# Nanobody design against a DUF2493 domain-containing protein

The target is a DUF2493 domain-containing protein from Chloracidobacterium sp., and the binder is a nanobody, numbered sequentially rather than by an antibody scheme. Every structure and effect reported here is computed, not measured.

Target: MKMMISGSRTIDSYELLDTAVTESGWEPTEILSGGASGVDTLAEQYAEQHGLPVTVFRPNWALHKRGAGHRRNEEMVIACDVLVALWDGNSRGTAQAVEFARRQGKDVYVKVARP

Starting design: QVQLQESGGGSVQAGGSLRLSCVASGSISSSWEFDWYRQAPGKQRELVAGIFEGGAALYGDFVKGRFTISRDNAKNTVYLQMDSLKPEDTAVYYCAARRRYRGGSNYHYWGHGTQVTVSS

Backbone model:
Amino acid sequence: MKMMISGSRTIDSYELLDTAVTESGWEPTEILSGGASGVDTLAEQYAEQHGLPVTVFRPNWALHKRGAGHRRNEEMVIACDVLVALWDGNSRGTAQAVEFARRQGKDVYVKVARP
Amino acid sequence: QVQLQESGGGSVQAGGSLRLSCVASGSISSSWEFDWYRQAPGKQRELVAGIFEGGAALYGDFVKGRFTISRDNAKNTVYLQMDSLKPEDTAVYYCAARRRYRGGSNYHYWGHGTQVTVSS
């Protein structure tokens, strides 16, 4: 099971991420990360602590310019089986990833966490 | 078991407003999450808006700030305020309910739908 983990830049708690994965009830066999700071870094830490492989998707700024982050998130959604999103309730990037995943028919768990 | 009943649909002219309601009954709690979907003839059903436990909301890109989802937990009712309506918003609108995931697949309960028609 390929788990995409994504989230708002304002979230920096490993414990919140670990809780979200547990609450989802999914058991990942691979983690997909966007390679950025914040939740993406915590997702990579989660994979290391649990002995899971991680695949990192980096934006192609040369090809997509301003849309590179959005395109990267769409690629991750297409590749994943499930999405666990840590969302501060405001981040548009995280909301767009969740909306796209639901349109693609993926199972999504959203942990809403206010700073 | 959860049952959902939508209301508030109807016909309006472009630029007009409608407020949809979805009343939930059965084994429902504040931890349930709710979505509005729509389906126009010959098109795939698409997400309009979703509301989470605690009141955070997300919207489909086409909404562009025109719609607002809200919920009243005391009444087990979810609302969709639709402003600045366009003819392309014409569709059947469905309320859906989702339990928090517990392993395996998520599942939705669906309402019967309410028709929204926007004239040019």

In CDR2, the binder's Phe52 lies against target Trp87, Arg102, Val110 and Val112, with Ala56 and Leu58 extending the nonpolar contact. CDR3 hydrogen-bonds to target Ser24, Trp26, Val108 and Tyr109. The helical target Arg102 forms a salt bridge with binder Asp35 but also sits near the like-charged binder Arg98. From the framework, Leu47 and Asp61 approach target Glu99.

Mutant 1. With Arg100→His + Ser105→Pro in place, predicted binding rises. In CDR3, Arg100 hydrogen-bonds to target Tyr109, whereas His100 bonds to the backbone of target Ser24 and nestles against Ser24, Trp26 and Tyr109. Position 105 only grazes target Asp107 either way, and Phe52 loses contact with target Arg102. A compact ring may suit this aromatic patch, though proline could also help by stiffening the loop. Both mutations are kept.

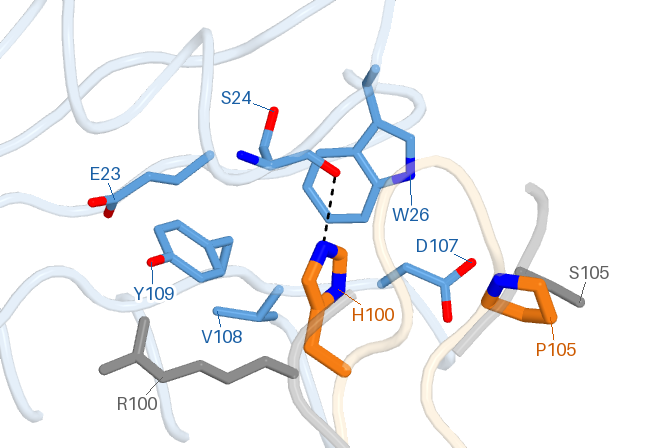
Arg100→His + Ser105→Pro near target Ser24, Trp26, Asp107 and Tyr109, with old side chains gray, new ones orange and target residues blue. Dashes in these pictures mark polar contacts in a single prediction; the text goes by what most predictions agree on, which may be fewer bonds.

Mutant 2. Assuming the binder acquires Phe52→Met + Leu58→Gly + Arg98→Asn, the complex is expected to be much less stable. No reliable pose emerges. In the running best, Phe52 covers target Trp87, Val110 and Val112, Leu58 meets Trp87 and Ala95, and Arg98 leans on target Arg102. Lost hydrophobic packing plausibly outweighs any relief of charge repulsion.

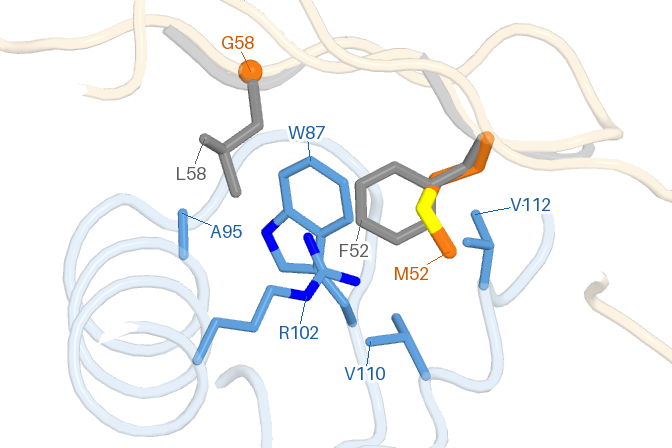
Phe52→Met + Leu58→Gly, laid onto the earlier pose, near target Trp87, Ala95, Val110 and Val112.

Mutant 3. Benchmarked against the running best, the Gly103→Gln mutant ranks far lower for predicted binding. Gly103 in CDR3 makes a backbone-to-backbone hydrogen bond with target Ser24, and the mutant cannot be placed with confidence. That bond may require a close approach or a backbone shape that glycine allows best.

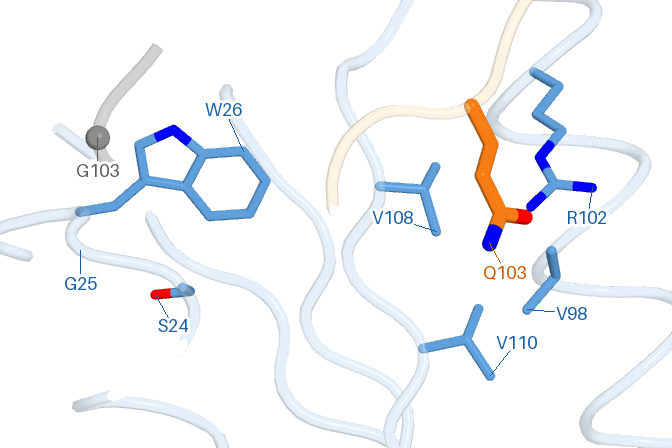
Gly103→Gln, laid onto the earlier pose, with target Ser24, Gly25 and Trp26.

Mutant 4. The Asp35→Asn + Phe52→Pro + Asn106→Asp mutant's predicted engagement with the target fades sharply, leaving no dependable pose. Asp35 in CDR1 only brushes target Arg102 in the running best, but Asn106 in CDR3 rests on target Asp107 and hydrogen-bonds to it and to the Val108 backbone. Aspartate would put two negative charges together there, while proline removes the Phe52 ring. Either could account for the loss.

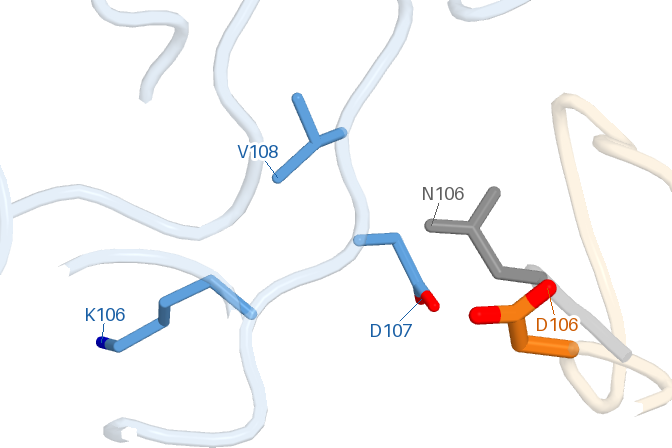
Asn106→Asp, laid onto the earlier pose, beside target Lys106, Asp107 and Val108.

Mutant 5. With Ile28→Val + His100→Arg + Pro105→Lys in place, predicted binding falls. Arg100 bonds to the backbone of target Glu23 and Ser24 but lacks histidine's contact with Trp26. Lys105 settles against target Asp107, Phe52 regains target Arg102, and position 28 stays clear of the target. The added contacts do not pay off, which fits a preference for His100, Pro105 or both.

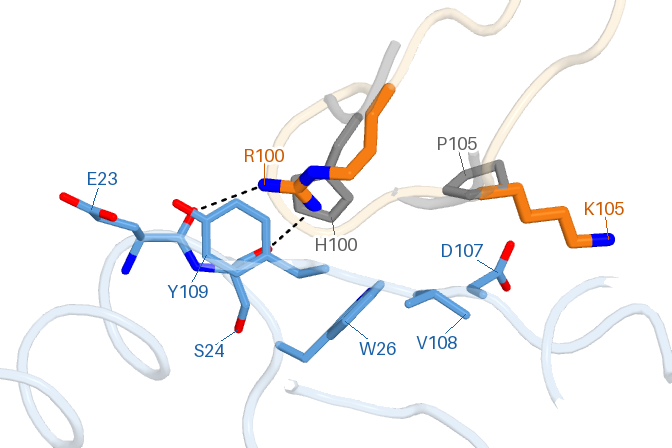
His100→Arg + Pro105→Lys near target Glu23, Ser24, Trp26, Asp107 and Tyr109.

Mutant 6. Assuming the binder acquires Arg102→Lys + Pro105→Leu + Asn106→Asp, the modelled complex will be far less stable. Its pose is uncertain. In the running best, binder Arg102 lies against target Gly25 and Pro105 hardly reaches Asp107. Asp106 is again a suspect because of its charge, although losing proline may also loosen CDR3.

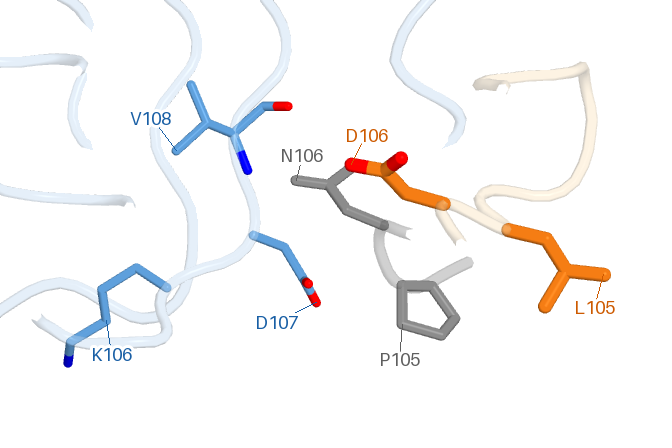
Asn106→Asp + Pro105→Leu beside target Lys106, Asp107 and Val108.

Mutant 7. Against the running best, the Gly103→Tyr mutant ranks far lower for predicted binding and has no convincing pose. An aromatic ring serves no better than glutamine where the binder's backbone meets target Ser24. Two single substitutions now suggest that a large side chain does not fit here.

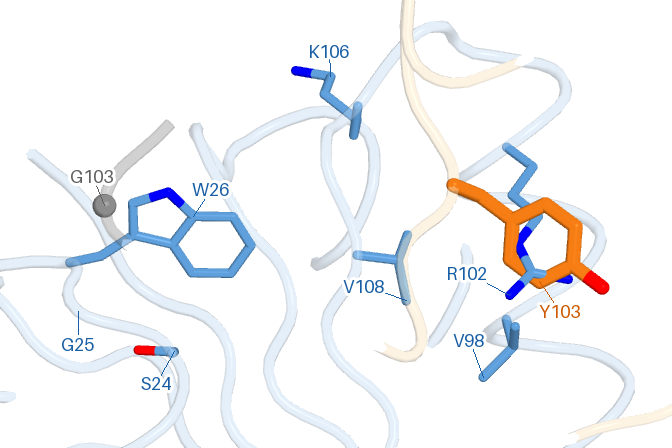
Gly103→Tyr, laid onto the earlier pose, with target Ser24, Gly25 and Trp26.

Mutant 8. The Ala56→Val + Asn106→Gln mutant's modelled engagement drops steeply, and it finds no settled position. Ala56 in CDR2 sits against target Trp87, where a branched side chain may crowd the ring. Glutamine keeps the amide of Asn106, but its extra length could upset the fit at target Asp107 and Val108. The two effects cannot be separated.

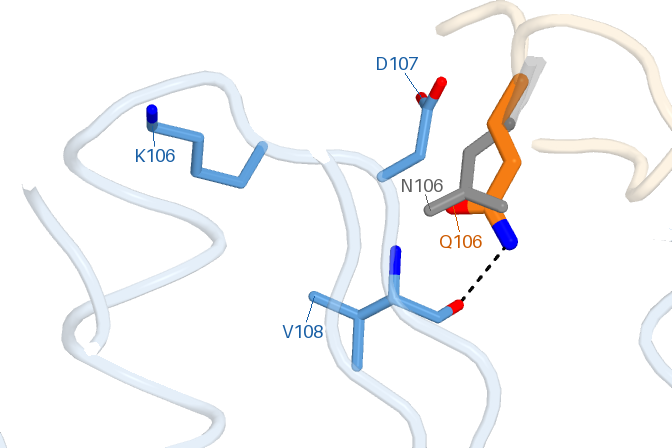
Asn106→Gln beside target Lys106, Asp107 and Val108.

Mutant 9. With Arg98→Pro + Tyr101→Phe + Gly104→Tyr in place, predicted binding falls a long way, and no trustworthy pose remains. Tyr101 only skims target Ser24 in the running best, so its hydroxyl seems a small loss. Likelier causes are proline distorting the base of CDR3, or tyrosine adding bulk where the Gly104 backbone bonds to target Trp26.

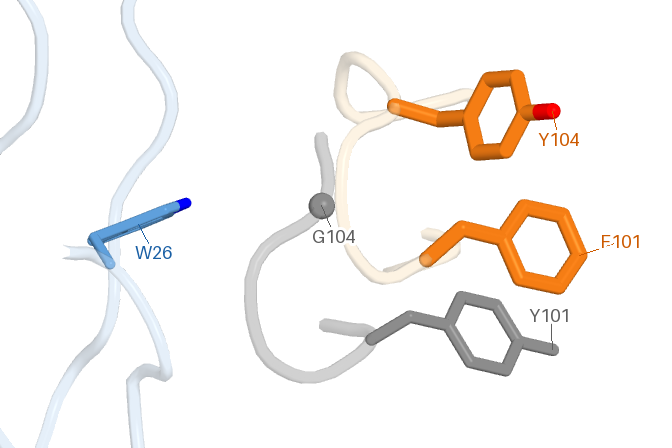
Tyr101→Phe + Gly104→Tyr, laid onto the earlier pose, with target Trp26.

Mutant 10. Assuming the binder acquires Arg98→Lys + Tyr101→Val, the complex is predicted to be more stable. Lys98 remains near the like-charged target Arg102 but no longer presses against it, and Glu33 in CDR1 gains a salt bridge to that arginine. Val101, like tyrosine, scarcely touches target Ser24. The new ion pair may explain the gain, and both mutations carry forward.

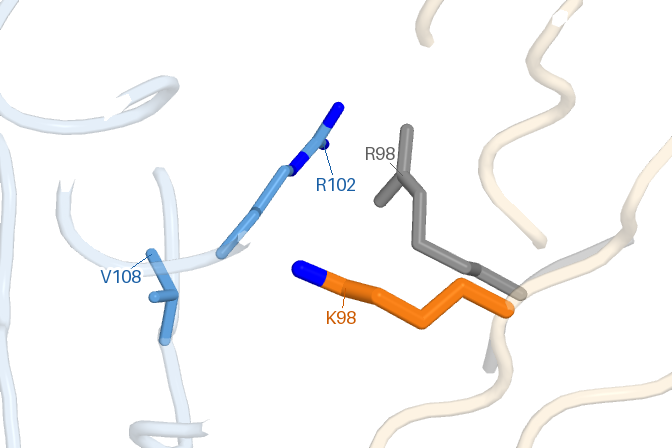
Arg98→Lys near target Arg102 and Val108.

Mutant 11. Compared with the running best, the Glu33→Asp + Gly54→Asp mutant ranks lower for predicted binding. Asp33 retains the salt bridge to target Arg102, and Asp54 adds one to target Arg114 where glycine has no steady contact. These contacts do not explain the decline. Shorter reach at 33 or lost flexibility in CDR2 might.

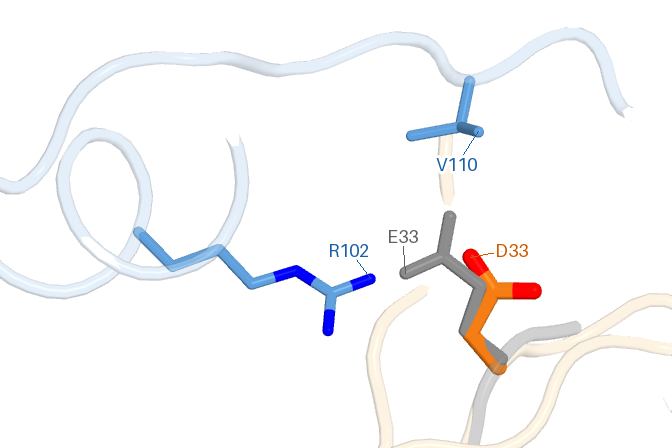
Glu33→Asp near target Arg102 and Val110.

Mutant 12. The Glu33→Gln + Phe52→Leu mutant's computed engagement weakens greatly, with no reliable placement. Glutamine lacks the charge that pairs with target Arg102, and leucine offers less surface to target Trp87, Val110 and Val112. Two likely anchors change together, so neither can be singled out.

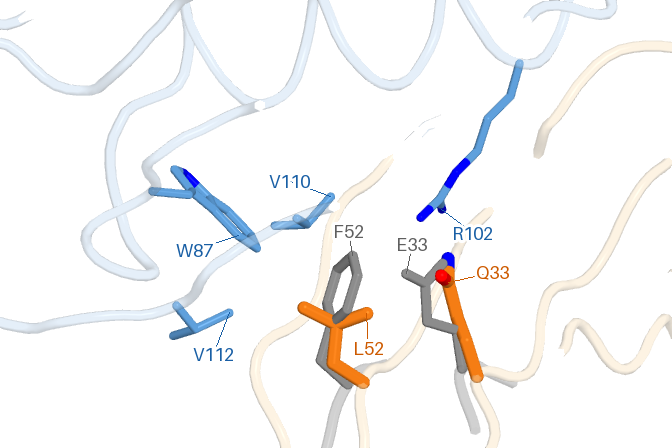
Phe52→Leu + Glu33→Gln near target Trp87, Arg102, Val110 and Val112.

Mutant 13. With Trp32→Asp in place, predicted binding rises. Neither side chain at this CDR1 position holds a steady contact with the target. Elsewhere, Lys98 closes on target Arg102, and Asp35 loses a salt bridge that it makes to that arginine in the running best. The contacts offer no clear explanation, so the effect may be indirect, through loop shape or overall charge. Asp32 is kept.

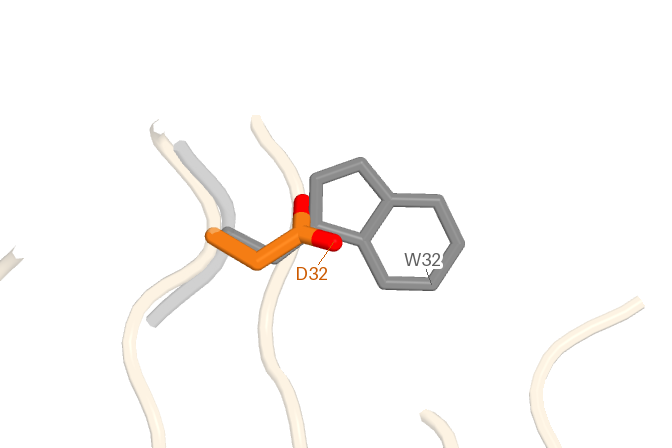
Trp32→Asp, with no target residue close enough to be drawn.

Mutant 14. Assuming the binder acquires Lys98→Arg + Arg102→Lys + His108→Ile, the complex is expected to be more stable. Arg98 lies against target Arg102 much as lysine does. Binder Lys102 keeps the contact with target Gly25 but gives up arginine's hydrogen bond to the Thr22 backbone, and binder position 108 remains off the interface. Nothing here accounts for the gain, though lysine at 102 alone now seems an unlikely cause of mutant 6's result. All three mutations join the running best.

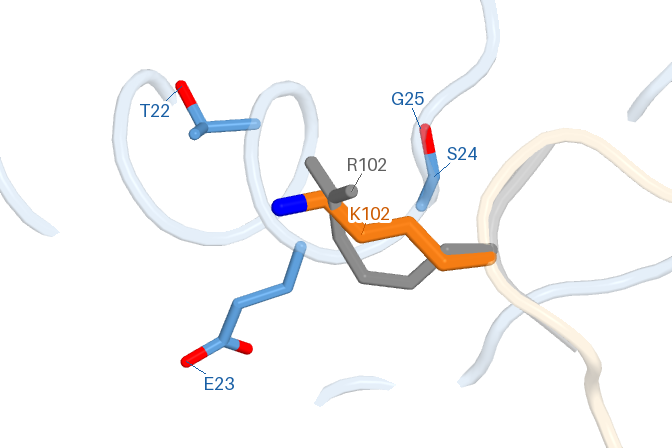
Binder Arg102→Lys beside target Thr22, Glu23, Ser24 and Gly25.

Mutant 15. Benchmarked against the running best, the Leu58→Val + Tyr59→Arg mutant ranks lower for predicted binding. Val58 still meets target Trp87, and position 59 has no lasting contact before or after. The cause is unclear, but valine may fill the space less well, or arginine may unsettle CDR2.

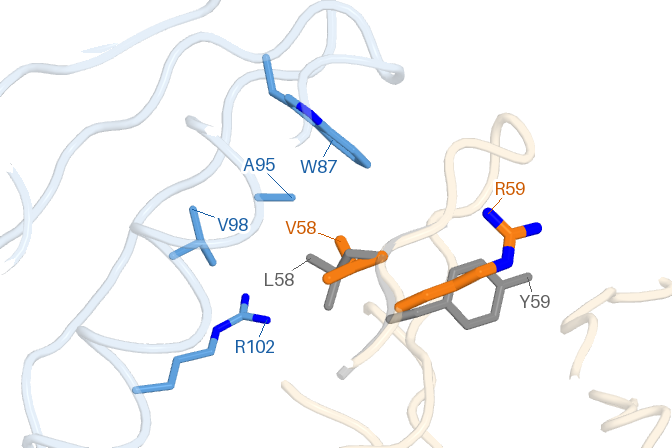
Leu58→Val + Tyr59→Arg near target Trp87, Ala95, Val98 and Arg102.

Mutant 16. The Gly54→Arg + Ala57→Asn + Gly103→Gln mutant's predicted engagement fades badly, and its pose is unresolved. In the running best, Gly54 grazes target Arg114, so arginine could be repelled there, while Ala57 lightly touches target Trp87 and Gly89. Gln103 causes a large loss alone in mutant 3 and may suffice here.

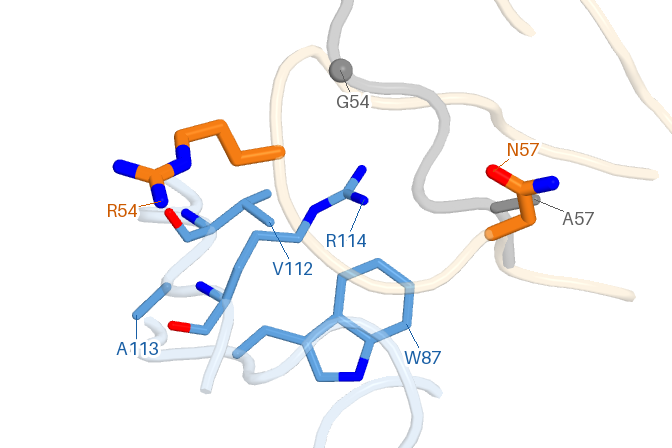
Gly54→Arg + Ala57→Asn, laid onto the earlier pose, near target Trp87, Val112 and Arg114.

Mutant 17. With Glu33→Ser + Asn106→Lys in place, predicted binding falls sharply. Ser33 hardly reaches target Arg102, and Asp35 takes over the salt bridge. Lys106 preserves the hydrogen bonds to target Asp107 and Val108 but no longer rests against Asp107. Neither the substitute ion pair nor a positive charge near that aspartate appears to make up for the lost fit.

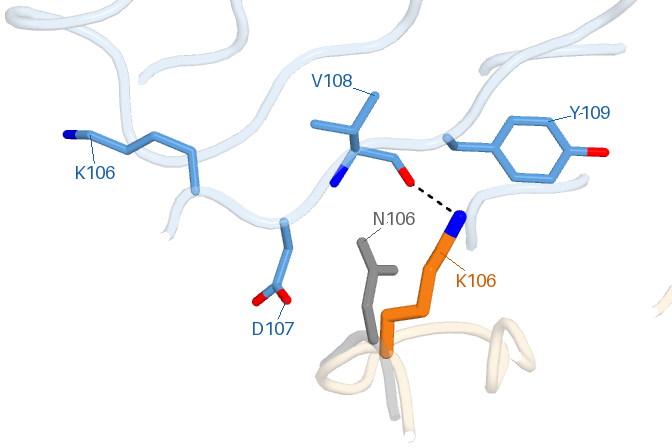
Asn106→Lys beside target Lys106, Asp107, Val108 and Tyr109.

Mutant 18. Assuming the binder acquires Phe52→Leu + Ala57→Trp + Gly104→Met, the modelled complex will be much less stable. Leu52 retains only a faint contact with target Val112, while Trp57 spreads over target Trp87, Val98 and Val110. Ala56 and Leu58 both leave Trp87, with Leu58 shifting to target Ala95. Met104 keeps the backbone bond to target Trp26. The new ring seems to rearrange CDR2 packing without replacing what Phe52 provides, though methionine may also cost something.

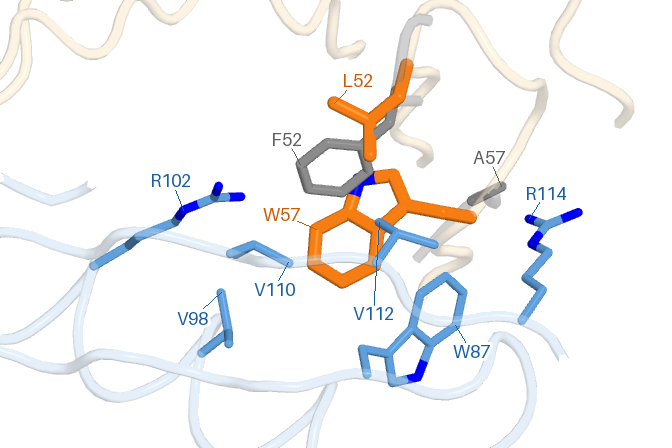
Ala57→Trp + Phe52→Leu near target Trp87, Val98, Val110 and Val112.

The best design overall is mutant 14, which has a confidently modelled interface and ranks far above the start for predicted binding. It carries Trp32→Asp + Arg100→His + Tyr101→Val + Arg102→Lys + Ser105→Pro + His108→Ile, with position 98 back to arginine.

Final design: QVQLQESGGGSVQAGGSLRLSCVASGSISSSDEFDWYRQAPGKQRELVAGIFEGGAALYGDFVKGRFTISRDNAKNTVYLQMDSLKPEDTAVYYCAARRHVKGGPNYIYWGHGTQVTVSS

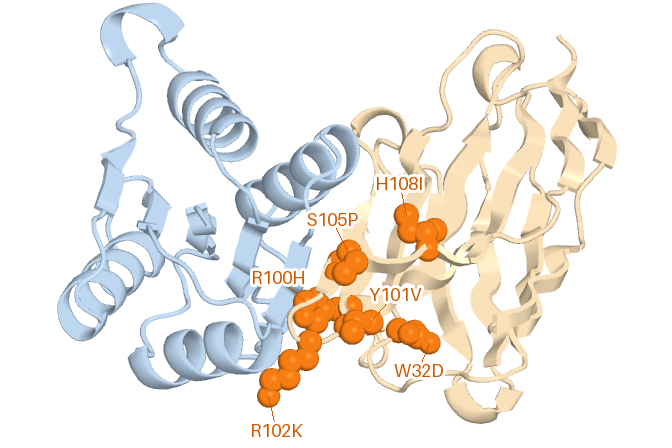
The whole final complex, with the target pale blue, the binder pale orange and side chains that differ from the start as orange spheres.

The predictions favor a binder that covers the strand residues Trp87, Val110 and Val112 of the target with aromatic Phe52, flanked by small Ala56 and aliphatic Leu58. They favor Glu33 opposite target Arg102, and tolerate arginine or lysine at 98 nearby. In CDR3, they favor His100 against target Ser24, Trp26 and Tyr109, together with Pro105. Gly103 and Gly104 supply backbone bonds to target Ser24 and Trp26, and the short, neutral Asn106 fits at target Asp107 and Val108. Away from the interface, aspartate is preferred to tryptophan at 32.

The clearest thing to avoid is a large side chain at 103. Every mutant that replaces Glu33, Phe52, Leu58, Gly104 or Asn106 also loses predicted binding, though always alongside other mutations, so the case for each is less direct. An extra salt bridge or a bigger hydrophobic side chain does not guarantee a predicted gain on this surface.